Q: The target is the protein THEM6, with this sequence: MDTSIQSFIVCPHDCDINLHLTNARYFSFMDLGRTLHMAESGLLRLTLKHRWKLIASAQEIAYLRELPPFHRFQLHTTLLGWDNKYCYFEQRFERDGRLYSLGHSRVAIVGSGKVLDPGRVMGMLDPDCQASELPAQIKAWKQMLSVKRQVLSRD

The starting minibinder has this sequence: GPMAAEKEYDGIPVLIIIDLEEYELTLIARKNANFDSQKKVLKQFGFDPEEIDEVEKGPRIYIDPDFELIVTVAQTADGLTATVRPEPN

Backbone model:
């Protein structure tokens, strides 16, 4: 799976009162990184053709080191794989070869009011495409999200 | 609103603008001394090589046969620009 890399500079308006990149701005960069990954892979063009919607249905991030203003960082976005309903991305905030934050995004592709099977969508781009087994971290995250869904159920 | 980012391809800055509400993608291979490199980068993005090679004769408009998307390629003040969108509903 190909990795898309973007370089950004932390601007003062991206920072909180402690002069570090605010937590909310991480999610904005993650949205941009996933969209650029899709543009490079051809998935974005397919989305434009069919007028699909791309919905980040869940995201998580672990913060390891703070990014101060005027520092350049790289966002690495990788499509880890998919199940029959969602695509899973890993997004790494790195600087000077060190990991500053590690995030994951779960994305649904919605067309005509229905969640599309990502395996069929990826097959439209590459008929030889096969899903890799999802990493253990994603399997654990899926389990946690499943428990959360059960708690929210009124049945 | 539209999302924008810049990334280098073969040393050429490419500005990528994405509007998911209007379903539009714009790529701008930024102006530099090497026009052939701008053309090469857009071709690597999958734009029609013959249409790109003809851009010096004026703006090009064509239908991408693989995705049935309207493509416009033109030289602009910002660089060699390609815009992609579906046909209007």
């Amino acid at each position: 799976m190909d990795t898309s890399i973007q370089s950004f500079i932390v601007c003062p308006h991206d920072c909180d009162i402690n002069l570090h990149l605010t937590n909310a701005r991480y999610f904005s960069f993650m949205d941009l990184g996933r969209t650029l990954h899709m543009a490079e892979s051809g998935l974005l063009r397919l989305t434009l053709k069919h007028r699909w919607k791309l919905i980040a249905s869940a995201q998580e991030i672990a913060y390891l080191r703070e990014l101060p203003p005027f520092h350049r960082f790289q966002l690495h976005t990788t499509l880890l794989g998919w199940d029959n309903k969602y695509c899973y991305f890993e997004q790494r905030f790195e600087r000077d070869g060190r990991l500053y934050s590690l995030g994951h995004s779960r994305v649904a592709i919605v067309g005509s009011g229905k969640v599309l099977d990502p395996g069929r969508v990826m097959g439209m781009l590459d008929p030889d495409c096969q899903a890799s087994e999802l990493p253990a971290q994603i399997k654990a995250w899926k389990q946690m999200l499943s428990v959360k869904r059960q708690v929210l159920s009124r049945d | 609103g539209p999302m924008a980012a810049e990334k280098e391809y073969d040393g050429i800055p490419v500005l990528i603008i994405i509007d998911l509400e209007e379903y539009e993608l714009t790529l701008i291979a930024r102006k530099n001394a090497n026009f052939d490199s701008q053309k090469k980068v857009l071709k690597q993005f999958g734009f029609d090589p013959e249409e790109i090679d003809e851009v010096e004769k004026g703006p090009r408009i064509y239908i991408d046969p693989d995705f049935e998307l309207i493509v416009t390629v033109a030289q602009t003040a910002d660089g060699l620009t390609a815009t992609v969108r579906p046909e209007p509903n």

A: Every structure and every effect on binding discussed here is a computer prediction, not a measurement.

Q: What does Ala4Trp do in the binder's first strand?

A: It is predicted to be neutral, so the starting design stays. Alanine only grazes target Leu32, and tryptophan, for all its extra bulk, does no more.

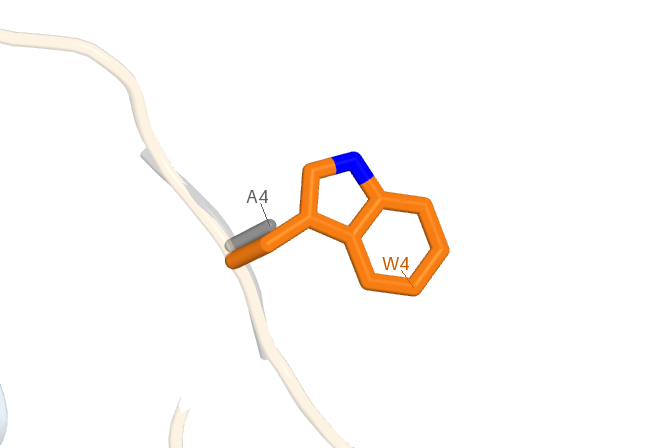
Ala4Trp, with the old side chain in gray and the new one in orange; target residues, blue in close-ups, are too distant to appear here. Throughout, dashed lines are the polar contacts of just the one model drawn; some don't hold up in repeat predictions, and the text doesn't count them.

Q: What about Leu25Lys, in the third strand?

A: Predicted binding is far weaker than for the starting design, and the mutation is dropped. Leucine rests against target Leu44, whereas with lysine the binder cannot be placed reliably on the target. The likely reason is the cost of burying a charge against a hydrophobic side chain.

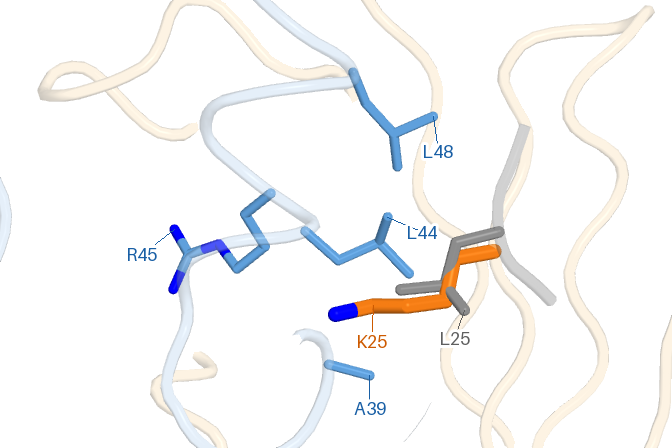
Leu25Lys beside target Ala39, Leu44, Arg45 and Leu48.

Q: How does Pro88Arg fare, near the binder's C terminus?

A: It is predicted to be harmful, so proline stays. Either residue only brushes target Arg51, but binder Asn89 loses its hydrogen bond to that arginine, and binder Phe67 loses contact with target Leu125. Proline restricts the backbone and may help hold the tail in position.

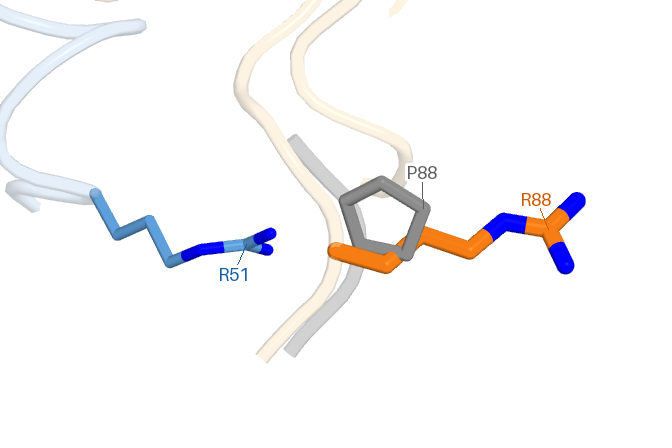
Pro88Arg with target Arg51.

Q: And Phe47Met, in one of the binder's loops?

A: Predicted affinity is about the same, and the mutation is not kept. Phenylalanine lies at the edge of target Arg45, while methionine makes no consistent target contact. A salt bridge appears between binder Asp64 and target Arg45, without a clear net benefit.

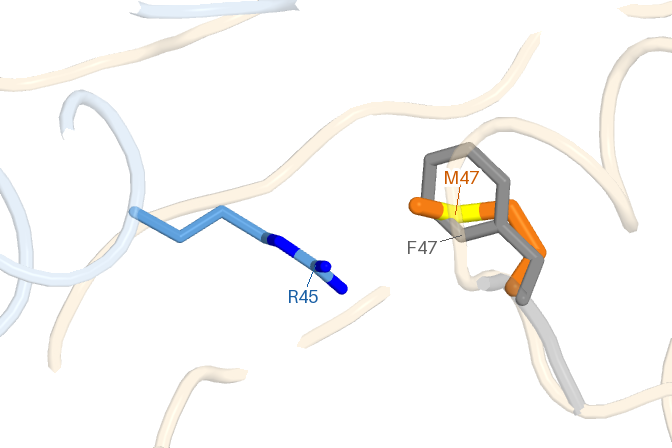
Phe47Met near target Arg45.

Q: What happens with Glu24Ser, in the third strand?

A: This is predicted to be harmless but no improvement, so the starting design remains. Both side chains just skim target Leu48. Neighbors along a strand point in opposite directions, so this one probably faces away from the surface that binder Leu25 meets.

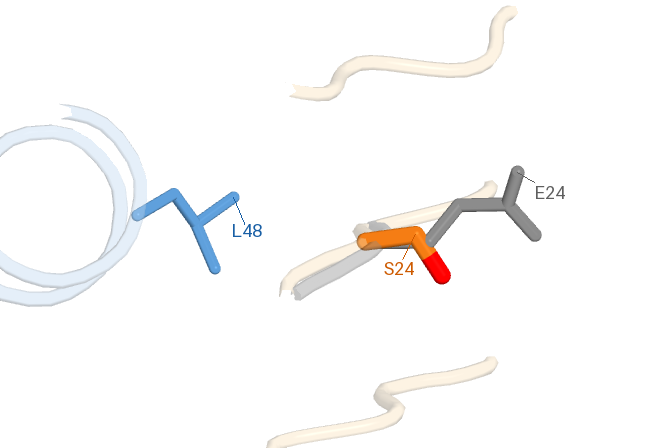
Glu24Ser alongside target Leu48.

Q: What about its neighbor, with Tyr23Glu?

A: Predicted affinity decreases sharply, and tyrosine is retained. It lies against target Leu48 and Arg51 and forms hydrogen bonds to the backbone of target Arg51 and Trp52. With glutamate, no dependable binding arrangement emerges. A negative charge might seem suited to a nearby arginine, but it apparently cannot replace the broad ring and its hydroxyl.

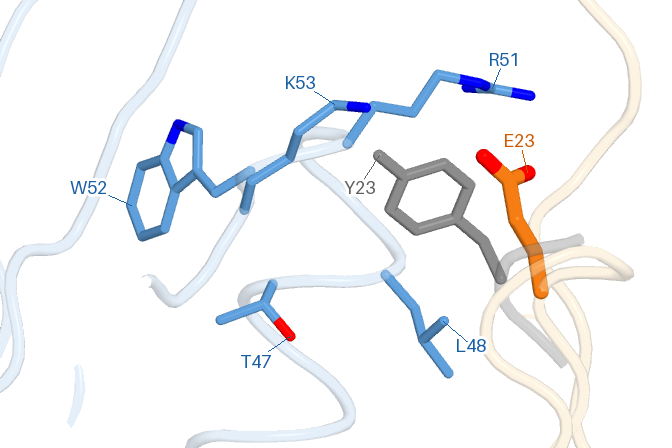
Tyr23Glu among target Thr47, Leu48, Arg51, Trp52 and Lys53.

Q: What does Leu25Met do?

A: It is predicted to strengthen binding, and this becomes the best design so far. Methionine keeps leucine's contact with target Leu44 and also reaches target Arg45. Like lysine it is long and flexible, but it is uncharged, which probably lets it fit against both the leucine and the hydrocarbon part of the arginine.

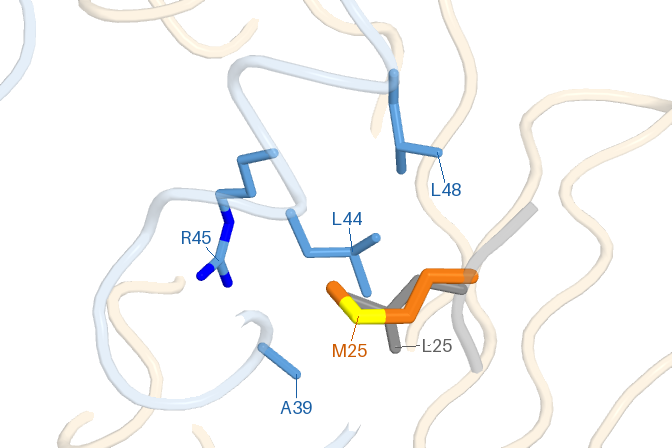
Leu25Met with target Ala39, Leu44, Arg45 and Leu48.

Q: With Met25 in the binder, how does Tyr23Ile fare?

A: It is predicted to be strongly deleterious and is discarded. Tyrosine's contacts with target Leu48 and Arg51, including the hydrogen bond to the Arg51 backbone, give way to a complex with no trustworthy placement. Hydrophobicity alone seems insufficient here: isoleucine, like glutamate, lacks tyrosine's reach, flat ring and hydroxyl.

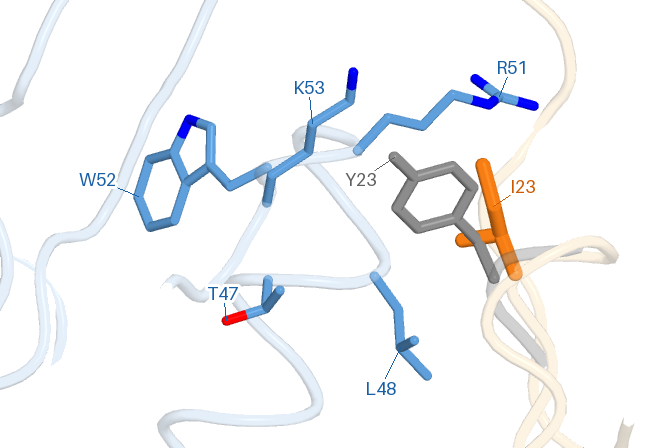
Tyr23Ile, overlaid on the earlier design's pose, with target Thr47, Leu48, Arg51, Trp52 and Lys53.

Q: And Phe67Leu, in the loop before the fifth strand?

A: Predicted binding is weaker than for the best design so far, so phenylalanine stays. Its ring sits against target Arg45, Leu46 and Leu125, whereas leucine meets target Arg45 and Lys49. Farther away, binder Met3 and Ala5 lose target Leu32, and binder Ile16 loses target Leu36, though binder Lys7 gains that contact. The smaller side chain may fall short of the hydrophobic patch and let the binder shift.

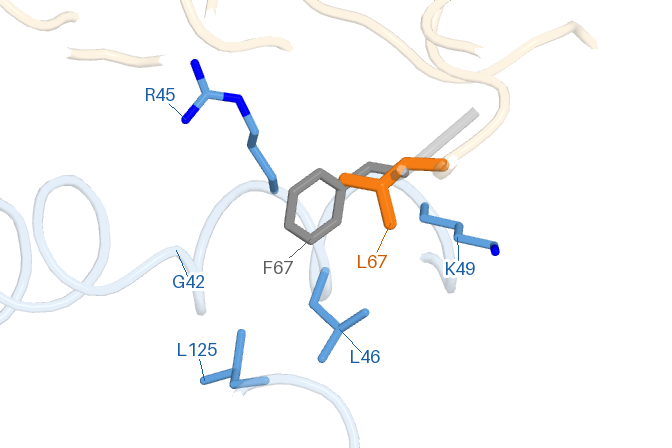
Phe67Leu amid target Gly42, Arg45, Leu46, Lys49 and Leu125.

Q: What comes of Glu68His, in the fifth strand?

A: The mutation is predicted to be neutral and is not carried forward. Glutamate has only a marginal contact with target Lys49, and histidine has no lasting contact with the target.

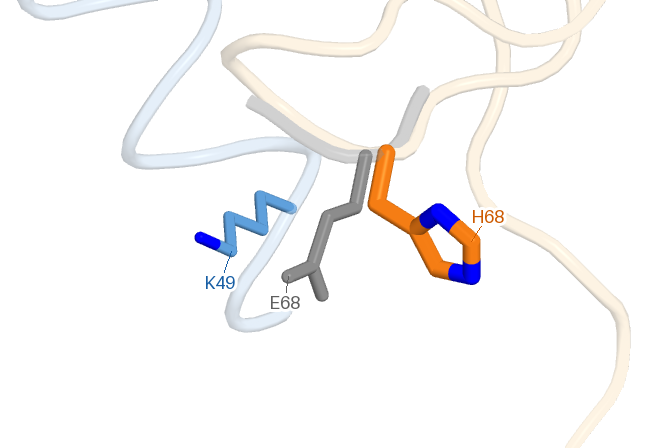
Glu68His near target Lys49.

Q: How about Lys7Ser, in the first strand?

A: It is predicted to weaken binding greatly, so lysine is kept. Lysine forms a salt bridge with target Glu40 and hydrogen bonds to target Ser4 and the backbone of target Ile5. Serine instead touches target Gln6 and bonds to the backbone of target Ser7. Elsewhere, binder Phe45 gains target Ala39 and binder Pro86 loses target Leu48. The new contacts apparently cannot make up for lysine's reach and positive charge.

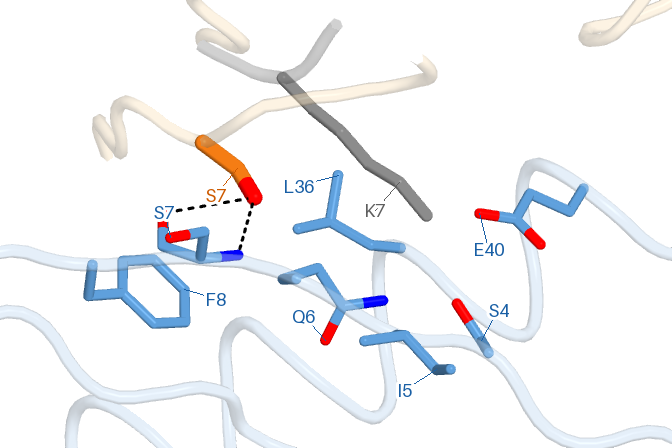
Lys7Ser with target residues including Ser4, Ile5, Gln6, Ser7 and Glu40.

Q: What does the charge reversal Glu24Lys do?

A: Predicted binding hardly changes, and the best design so far stands. Lysine, like glutamate, makes only glancing contact with target Leu48, although binder Pro86 loses its contact with that residue. Together with the serine design, this suggests that charge matters little at binder position 24.

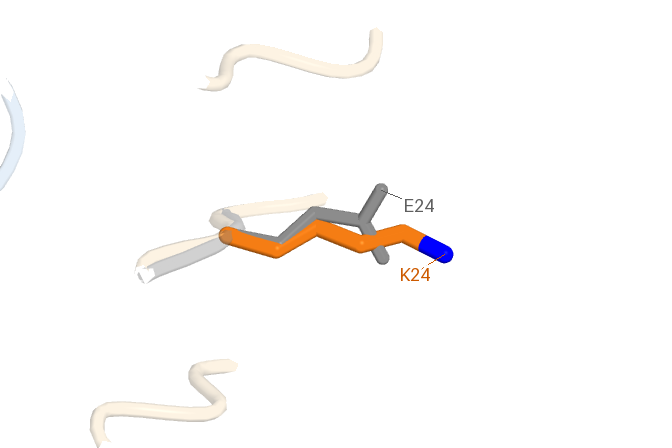
Glu24Lys, with no target residue near enough to be drawn.

Q: And Glu68Ser?

A: Predicted affinity decreases, so glutamate remains. Its slight contact with target Lys49 disappears, and serine finds no regular partner on the target. Histidine loses the same contact without a penalty, so the contacts do not explain this result.

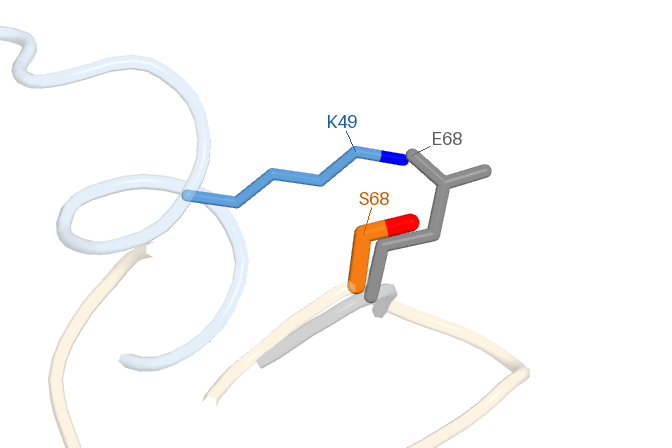
Glu68Ser beside target Lys49.

Q: What happens with Ala5Ile, in the first strand?

A: It is predicted to be beneficial and joins Leu25Met in the best design so far. Alanine contacts target Leu32 and Leu36, while isoleucine contacts target Thr35 and Leu36. The larger, branched side chain plausibly fills the space against this target helix better, and it suits a strand, even though binder Ile16 loses touch with target Leu36.

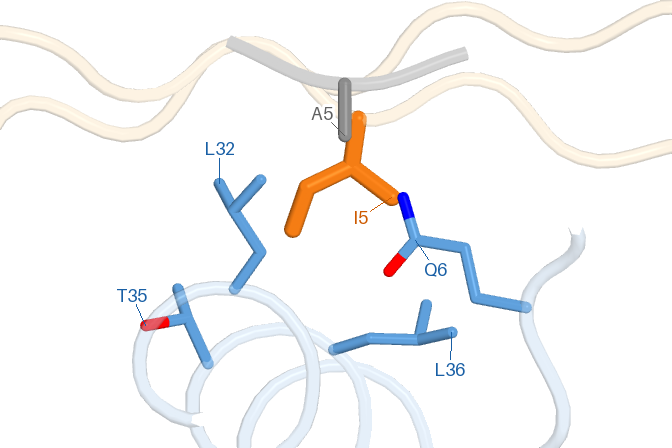
Ala5Ile with target Gln6, Leu32, Thr35 and Leu36.

Q: On that design, what does Phe45Leu do in the binder's first helix?

A: Predicted affinity increases, making this the best design so far. Both residues form a hydrogen bond to target Arg45 through their own backbone, so the direct contact is unchanged. Relative to the preceding design, binder Met25 gains contact with target Arg45, while binder Val84 loses target Leu48. The benefit may be indirect, with the smaller leucine letting nearby side chains settle differently.

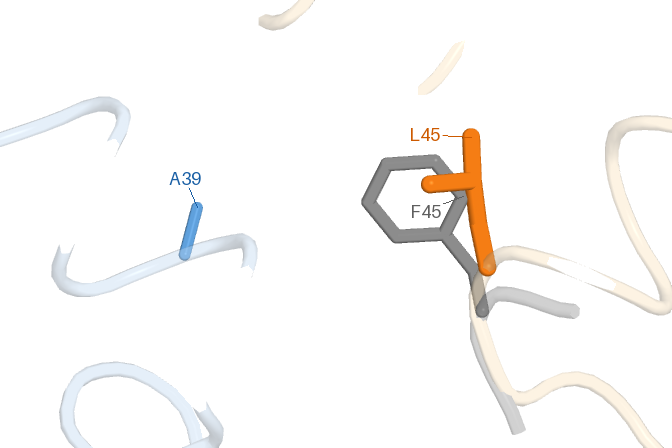
Phe45Leu near target Ala39.

Q: How does Pro86Gln fare, in the C-terminal loop?

A: It is predicted to be very harmful and is not adopted. Proline nestles against target Leu48 and Arg51. Glutamine instead touches target Lys49 and forms hydrogen bonds to its backbone and to target Arg51, and binder Val84 regains target Leu48. However, binder Glu87 and Asn89 lose their hydrogen bonds to target Arg51, and binder Glu68 loses the salt bridge it now makes with target Lys49. Proline's rigidity probably organizes the tail, so the new hydrogen bonds come at the expense of existing ones.

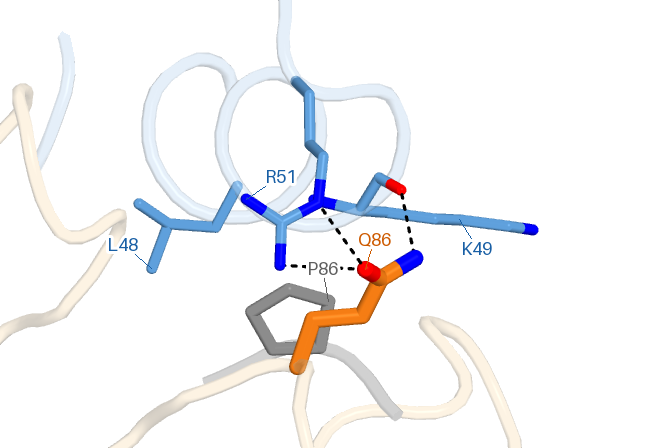
Pro86Gln alongside target Leu48, Lys49 and Arg51.

Q: What about Tyr9Met, in the first strand?

A: Predicted binding is weaker, so tyrosine stays. It both leans against target Glu40 and forms a hydrogen bond to it, whereas methionine keeps no stable target contact. Methionine has no hydroxyl to offer a carboxylate, which likely accounts for some of the loss.

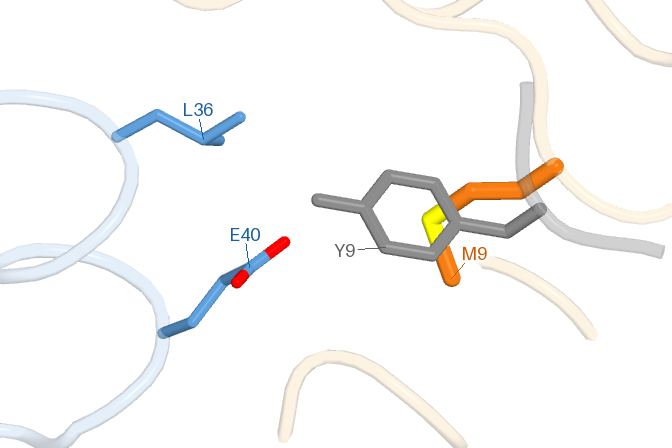
Tyr9Met with target Leu36 and Glu40.

Q: Which design is best overall?

A: The one carrying Ala5Ile + Leu25Met + Phe45Leu. Its predicted binding is far stronger than that of the starting design, and its interface is modelled with confidence.

Its sequence is: GPMAIEKEYDGIPVLIIIDLEEYEMTLIARKNANFDSQKKVLKQLGFDPEEIDEVEKGPRIYIDPDFELIVTVAQTADGLTATVRPEPN

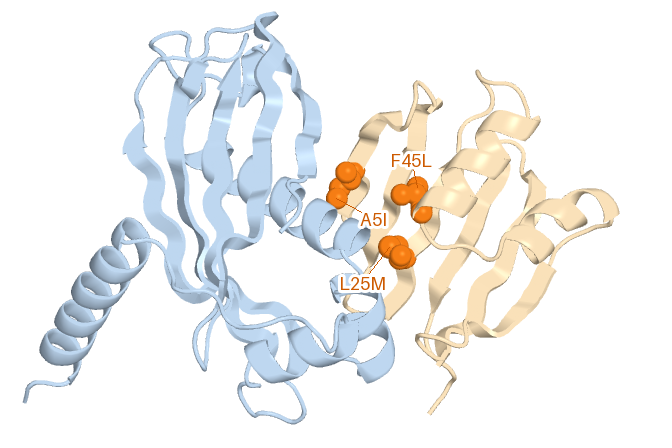
The whole final complex, with the target in pale blue, the binder in pale orange and the side chains that differ from the start as orange spheres.

Q: What does this target want from a binder?

A: The predictions favor hydrophobic side chains along the target's helices. Binder Met3, Ile5 and Ile18 together cover target Leu32, Thr35, Leu36 and Leu44, with isoleucine preferred to alanine at position 5. Flexible, uncharged binder Met25 suits target Leu44 and Arg45, and the ring of binder Phe67 reaches target Leu46 and Leu125. Binder Leu69 lies against target Arg45, Leu48 and Lys49. At binder position 45, which bonds through its backbone, leucine is favored over phenylalanine.

Around this core, they favor specific polar contacts: a long, positive Lys7 and a hydrogen-bonding Tyr9 on the binder for target Glu40, and binder Tyr23 for target Leu48 and Arg51. Binder Pro86 and Pro88 appear to keep the tail positioned for its hydrogen bonds to that arginine.

In the binder, the predictions argue most strongly against lysine at position 25, glutamate or isoleucine at 23, serine at 7 and glutamine at 86. They also disfavor methionine at 9, leucine at 67, serine at 68 and arginine at 88. Positions 4, 24 and 47 tolerate the mutations tried but gain nothing from them. The predicted gains all come from exchanging one hydrophobic side chain for another at positions already in contact with the target.